The target is a bacterial YCII-related domain-containing protein.

Target sequence: MILLLRNRATPEQLELMLQQHKFYIKTAVDLERRVLVGGGDLHYDCEQALLADGSRQENIWAASFMPATGKMIFESIVNLRPRQNRKMEILDPNIRERVSQLIMEFLGNL

Starting minibinder sequence: STPEEQLLRDIEGVIQYHAGKLAKARTAAERKKYAELFGLIIEYLESLFRQVKKEANRRTIRRLLRMARGLKVAAQ

Computed backbone of the complex, before any changes:
């Protein structure tokens, strides 16, 4: 189930986001507005939910999160930018750290 | 679905989203940004095509390449 969060998830919300992939959550975050969308099948679906909520594409970054280990993978087609980020991976360490901190705040240690 | 199929659906969604944005672009600078983006997607799809074995997924990559190449031309 895809959920949009403005603050820390409940354990029940985390379980709903895990329904599709069981062991990991596909997510996208808006670093400016501090909003997270997680769950469902695709990073694209999470991005679309943020855009519908009023996010600007330049502020959206995608990752995958494994709640059991705390591991994150920062690879998605959503992350491509012509000049700023020319690969699927989040290349800027500052952006990667901000995405990681927001994911841990919203979804971590539940 | 497999991770490979999920990746291809992600790529298709991103292509379609930016195609819609390109259709609304008002300036040459905006259009150039979209041409550059579709160029990156084309490069990635070409690399992916060299690695992918499953014929159904190779057919999908060819379709996505036709879409992205057409959009890059339209943006220029």
């Amino acid at each position: 189930m895809i959920l949009l969060l403005r603050n820390r998830a409940t354990p029940e919300q985390l379980e709903l986001m895990l329904q599709q992939h069981k062991f990991y959550i596909k997510t996208a975050v808006d670093l400016e507005r501090r909003v997270l969308v997680g769950g469902g099948d695709l990073h694209y679906d999470c991005e679309q939910a943020l855009l519908a909520d009023g996010s600007r594409q330049e502020n959206i970054w995608a990752a995958s999160f494994m709640p059991a280990t705390g591991k994150m993978i920062f690879e998605s087609i959503v992350n491509l930018r012509p000049r700023q980020n020319r690969k699927m991976e989040i290349l800027d360490p500052n952006i990667r750290e901000r995405v990681s901190q927001l994911i841990m705040e919203f979804l971590g240690n539940l | 679905s497999t991770p490979e199929e999920q990746l291809l659906r992600d790529i298709e969604g991103v292509i379609q989203y930016h195609a819609g944005k390109l259709a609304k672009a008002r300036t040459a600078a905006e259009r150039k940004k979209y041409a550059e983006l579709f160029g990156l997607i084309i490069e990635y799809l070409e690399s992916l095509f060299r690695q992918v074995k499953k014929e159904a997924n190779r057919r999908t990559i060819r379709r996505l390449l036709r879409m992205a190449r057409g959009l890059k031309v339209a943006a220029q």

All structures and outcomes here are computed predictions, and none has been confirmed by experiment.

## Trial 1: V14Y, Y17V, H18E

What happens when the binder's first helix takes V14Y, Y17V and H18E?

Prediction: The modelled interface deteriorates sharply, so the starting design remains the baseline. Position 14 keeps target I77 but loses V78, position 17 trades target L51 for target Y44, and position 18 gives up a faint contact with target Q57. Losing hydrophobic contacts may be the cost, though no single substitution can be blamed.

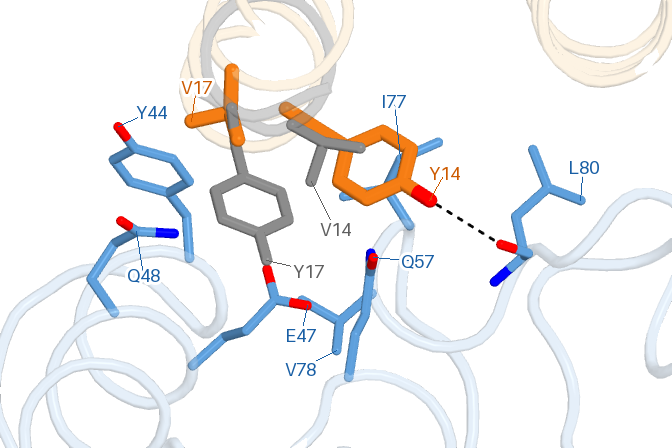
V14Y and Y17V near target Y44, I77 and V78, with old side chains gray, new ones orange and target residues blue. Each close-up shows one of several predicted models, with close polar atoms joined by dashes; the discussion ignores those that don't recur across predictions.

## Trial 2: L40F

How does the aromatic substitution L40F fare in the binder's second helix?

Prediction: The modelled interface deteriorates greatly, and leucine stays. Phenylalanine retains leucine's contacts with target P82 and R86 and adds target L80. These contacts do not explain the loss, though the rigid ring may fit poorly against this loop.

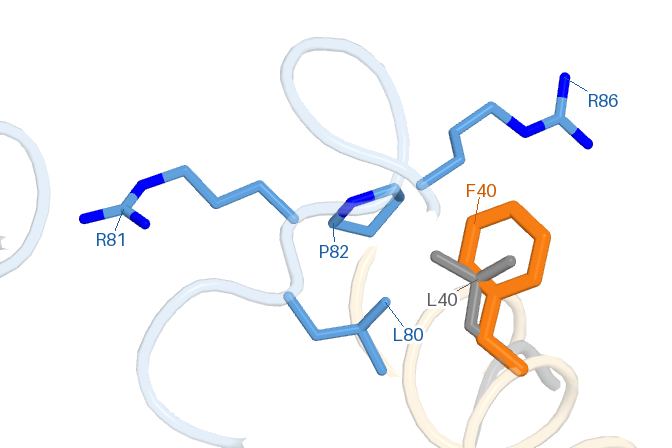
L40F beside target L80, P82 and R86.

## Trial 3: R9V, E36W, Y44W

What do R9V, E36W and Y44W do to the binder together?

Prediction: The modelled interface deteriorates severely, and all three are dropped. In the baseline, binder R9 and E36 form salt bridges with target D41 and R83 respectively, while binder Y44 rests against target M88. The variant cannot be placed reliably on the target, so its contacts are unknown. Lost charge pairs and added bulk are both plausible causes.

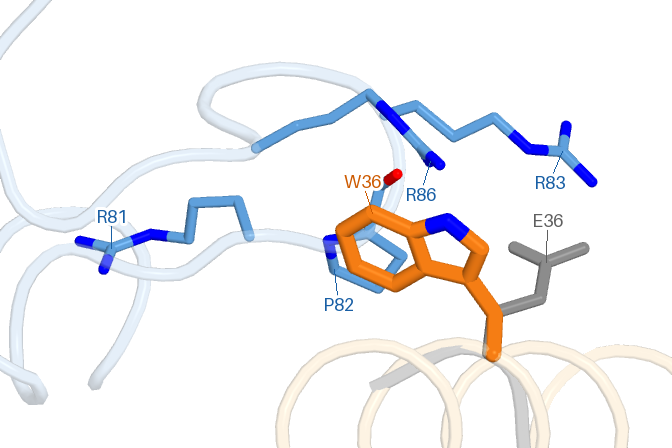
E36W near target P82, R83 and R86, with the variant laid onto the baseline's pose.

## Trial 4: I11F, E36Y

What comes of adding a ring to each binder helix with I11F and E36Y?

Prediction: The modelled interface deteriorates, and the baseline stands. Binder F11 keeps target I77 and also reaches M88. Binder Y36 lies against target P82 but lacks glutamate's salt bridge to R83. New contacts appear elsewhere too, so touching more of the target need not mean fitting it better.

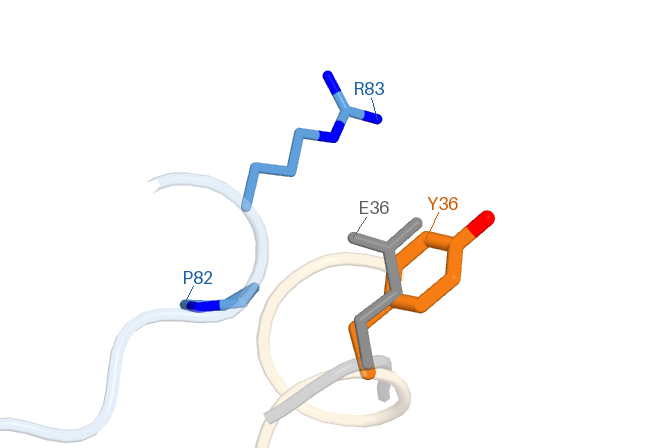
E36Y with target P82 and R83.

## Trial 5: Y17R, H18N

How does the binder respond to Y17R and H18N?

Prediction: The modelled interface is about the same, and the pair is not kept. Arginine preserves tyrosine's contact with target L51, meets target Y44, and adds a salt bridge to E47 and a hydrogen bond to Q48. Binder N18 has no stable partner, and binder V14 loses target V78. The new polar bonds may only repay the cost of displacing water.

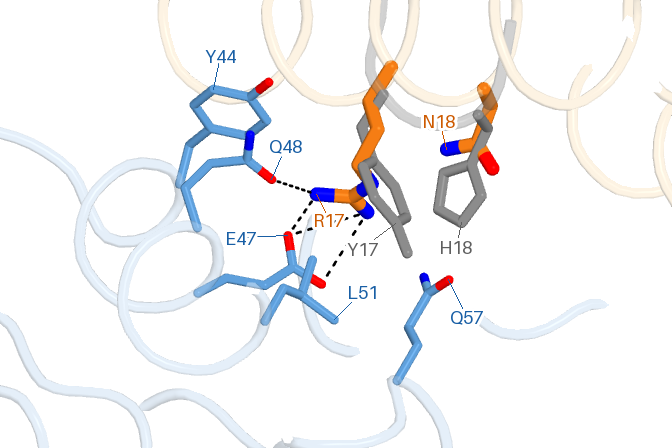
Y17R and H18N among target Y44, E47, Q48, L51 and Q57.

## Trial 6: Q6R, H18N

What if H18N is paired with Q6R?

Prediction: The modelled interface improves, and this variant becomes the baseline. Binder Q6 offers a hydrogen bond to target K26, whereas R6 lies along target H21, D41 and L42 and forms a salt bridge with D41, despite the nearby positive charge of K26. Position 18 only grazes target Q57 before and after. The broader contact at position 6 is the likelier cause, although it is not tested alone.

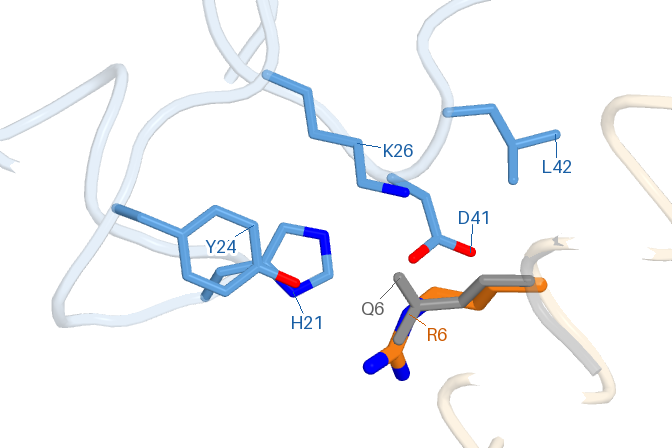
Q6R beside target H21, K26, D41 and L42.

## Trial 7: D10I, Y44I

What is the effect of two isoleucines in the binder, D10I and Y44I?

Prediction: A large deterioration of the modelled interface follows, and neither is retained. Binder D10 sits against target L42 and I77 and hydrogen bonds to the backbone of target H43 and Y44, while binder Y44 touches target M88. The variant has no dependable placement. Isoleucine's side chain cannot make aspartate's hydrogen bonds, which suggests a cause without clearing Y44I.

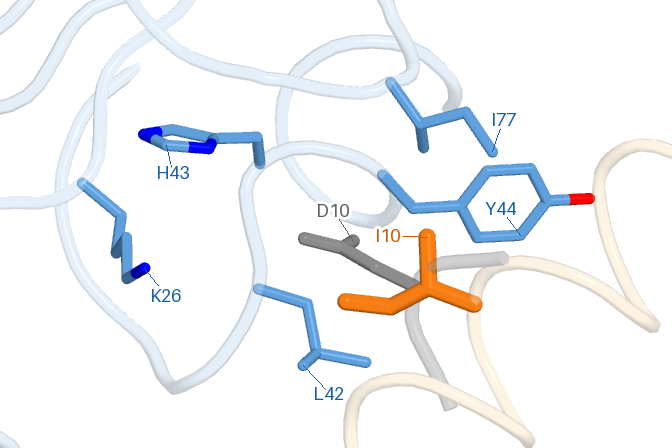
D10I near target L42, H43, Y44 and I77.

## Trial 8: N18F

Does it matter if the binder's small polar N18 becomes aromatic through N18F?

Prediction: The modelled interface deteriorates steeply, so asparagine remains. Phenylalanine presses against target Q57, which asparagine only brushes, and binder Y17 gains contact with target Y44. A large nonpolar ring may be ill suited to this polar neighbour, but the contacts alone do not account for so large a change.

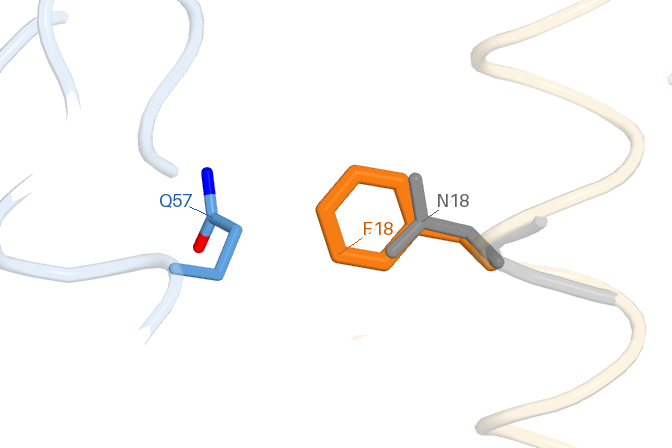
N18F next to target Q57.

## Trial 9: R6E, L7H, R9F

How do R6E, L7H and R9F play out in the binder's first helix?

Prediction: The modelled interface deteriorates heavily, and the set is discarded. Binder E6 pairs with target K26 but gives up arginine's packing and brings a negative charge near target D41. Binder F9 keeps target L42, and binder H7 moves into fuller contact with target M88. Both salt bridges to D41 are gone, so replacing attraction with repulsion there probably contributes.

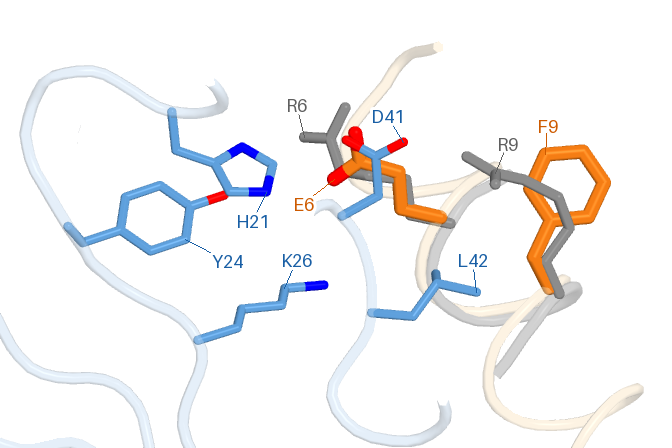
R6E and R9F with target H21, K26, D41 and L42.

## Trial 10: R6H, K32M

What follows when R6H and K32M replace two of the binder's positive residues?

Prediction: The modelled interface holds roughly level, leaving the baseline in place. Histidine still covers target H21, D41 and L42, with neither the salt bridge to D41 nor the repulsion from K26. Methionine removes a like charge near target R83 but hardly reaches it. Covering the patch may matter more at position 6 than carrying a positive charge.

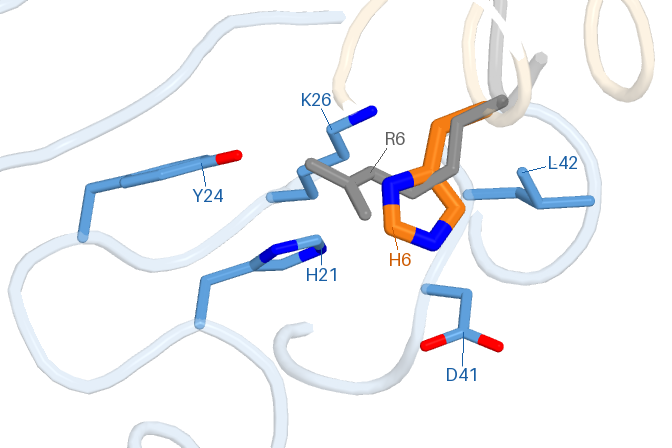
R6H near target H21, K26, D41 and L42.

## Trial 11: K33W

What does a bulky tryptophan, K33W, do in the binder's second helix?

Prediction: The modelled interface improves, and K33W joins the baseline. Lysine scarcely reaches target P82, whereas tryptophan settles against it. Aromatic faces often stack well on proline rings, a likely reason for a gain that belongs to this substitution alone.

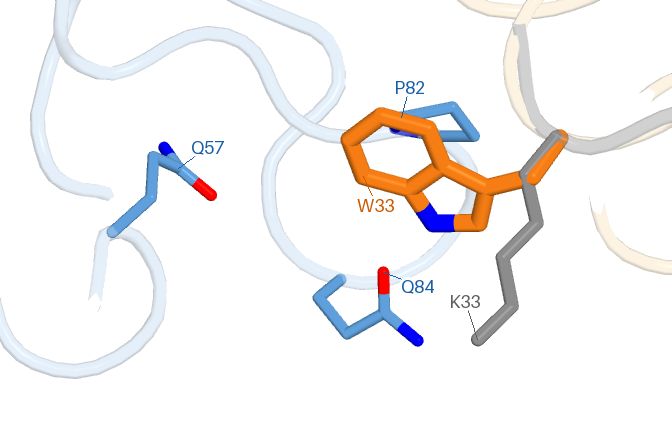
K33W with target Q57, P82 and Q84.

## Trial 12: L40V

What happens when L40V shortens a binder side chain facing the target's loop?

Prediction: Little changes in the modelled interface, and leucine is retained. Valine touches target L80 and R86 just as leucine does. Alongside L40F, this suggests that the site accepts a smaller aliphatic group more readily than a large ring.

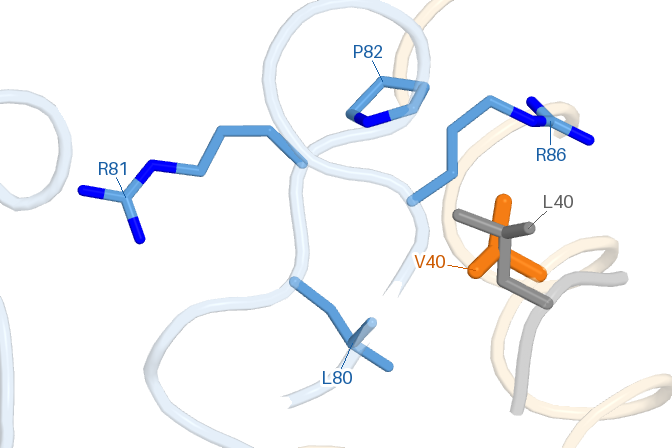
L40V facing target L80, P82 and R86.

## Trial 13: L37F

How is phenylalanine received one turn earlier in the binder, as L37F?

Prediction: The modelled interface is essentially unchanged, so the substitution is not adopted. Either side chain contacts target L80 and P82. Binder I41 gains target I77 and L80, and the backbone of binder G13 hydrogen bonds to target Y44, without net benefit. Position 37 seems to have room for a ring that position 40 lacks.

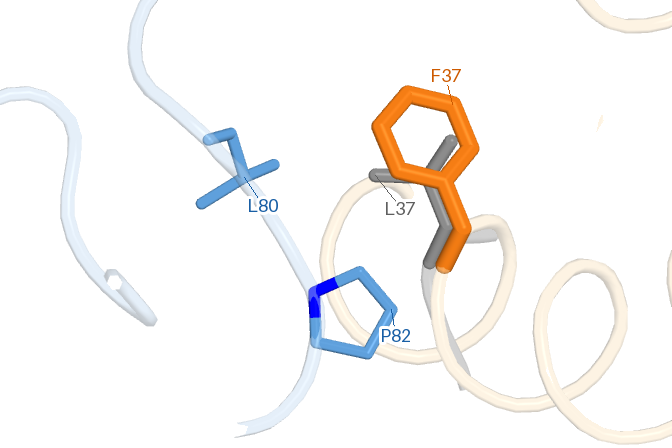
L37F beside target L80 and P82.

## Trial 14: Y17N, E36Y

What if the binder loses one tyrosine and gains another through Y17N and E36Y?

Prediction: The modelled interface deteriorates by a wide margin, and the baseline is kept. Binder Y17 leans on target L51, but N17 only skims that helix. Binder Y36 keeps target P82 while losing the salt bridge to R83. Either substitution could be responsible, though E36Y also features in the deterioration in trial 4.

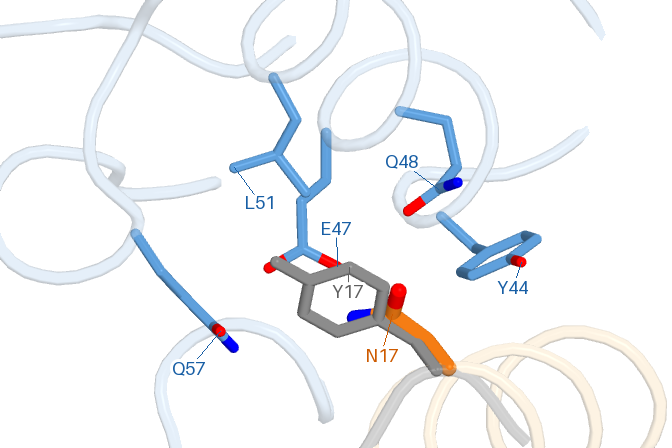
Y17N near target Y44, E47, Q48, L51 and Q57.

## Trial 15: Y17N, W33Y, Y44V

How does the binder fare when Y17N comes with W33Y and Y44V?

Prediction: The modelled interface stays about level, and the baseline does not change. Binder N17 again loosens the contact with target L51, while binder Y33 keeps a ring on target P82. Binder V44 retains target M88 and adds I77. This casts more suspicion on E36Y in trial 14, although a gain from the other substitutions could be masking a cost of Y17N.

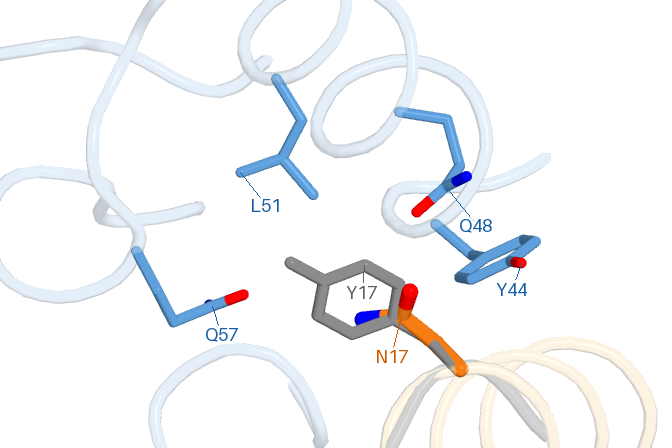
Y17N with target Y44, Q48, L51 and Q57.

## Trial 16: V14L, K32D, E36F

What results from combining V14L, K32D and E36F in the binder?

Prediction: The modelled interface deteriorates drastically, and none carries forward. In the baseline, binder V14 touches target I77, and binder K32 and E36 lie near target R83, with E36 forming a salt bridge. Aspartate at 32 might seem a good partner for R83, but the variant's placement is too uncertain to tell. An aromatic residue at 36 again accompanies a loss.

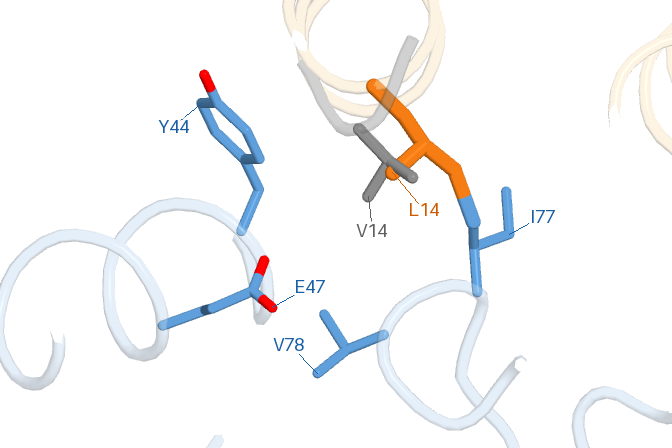
V14L among target Y44, E47, I77 and V78.

## Trial 17: G13A

Does adding a methyl group to the binder with G13A make a difference?

Prediction: The modelled interface is much as before, and glycine stays. Alanine makes fuller contact with target Y44, as does binder Y17. Meanwhile binder R6 loses target L42 and its salt bridge to D41, but also escapes the like charge of K26. These shifts may cancel out.

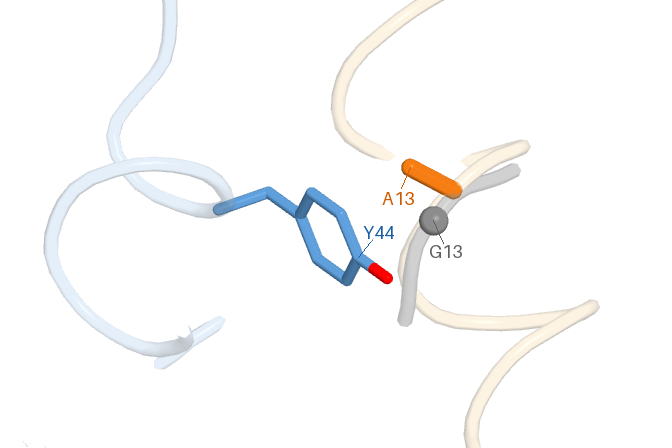
G13A next to target Y44.

## Trial 18: R6L, E36Q, Y44V

Where do R6L, E36Q and Y44V take the binder?

Prediction: The modelled interface improves, and all three enter the baseline. Binder L6 covers target H21, D41 and L42 with no positive charge near K26. Binder Q36 stays against target P82, and binder V44 touches target I77 as well as M88. The salt bridges from positions 6 and 36 both disappear, so they seem dispensable in this combination, but no one substitution can take the credit.

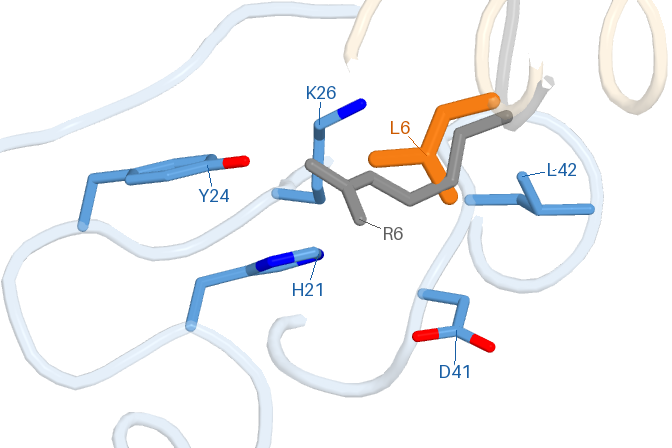
R6L beside target H21, K26, D41 and L42.

## The resulting design

The best design overall comes from trial 18. It differs from the start by Q6L, H18N, K33W, E36Q and Y44V, and its modelled interface is greatly improved and confidently predicted.

Final sequence: STPEELLLRDIEGVIQYNAGKLAKARTAAERKWYAQLFGLIIEVLESLFRQVKKEANRRTIRRLLRMARGLKVAAQ

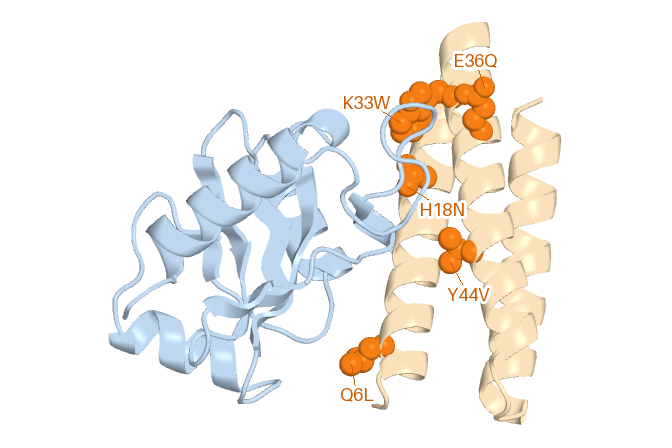
The whole final complex, with the target pale blue, the binder pale orange and side chains that differ from the start as orange spheres.

## What this target wants

On the binder's first helix, the predictions favor a side chain at position 6 that covers target H21, D41 and L42, as leucine, arginine and histidine all do. The best design keeps R9 paired with target D41 and D10 bonded to the backbone of target H43 and Y44, although neither is tested alone. Binder I11 and V14 supply aliphatic contact with target I77, binder Y17 meets target Q48 and L51, and the small polar N18 hydrogen bonds to target Q57.

On the second helix, the predictions favor an aromatic residue at 33 against target P82, glutamine or glutamate at 36, leucine or phenylalanine at 37, and leucine or valine at 40 against target L80 and R86. Valine at binder position 44 offers a compact contact with target I77 and M88.

The clearest things to avoid are phenylalanine at binder positions 18 and 40, each predicted to be very costly by itself. With less certainty, because the substitutions come in groups, the predictions also disfavor aromatic residues at 36, larger side chains at 14, replacing R9 or D10, and a negative charge beside target D41.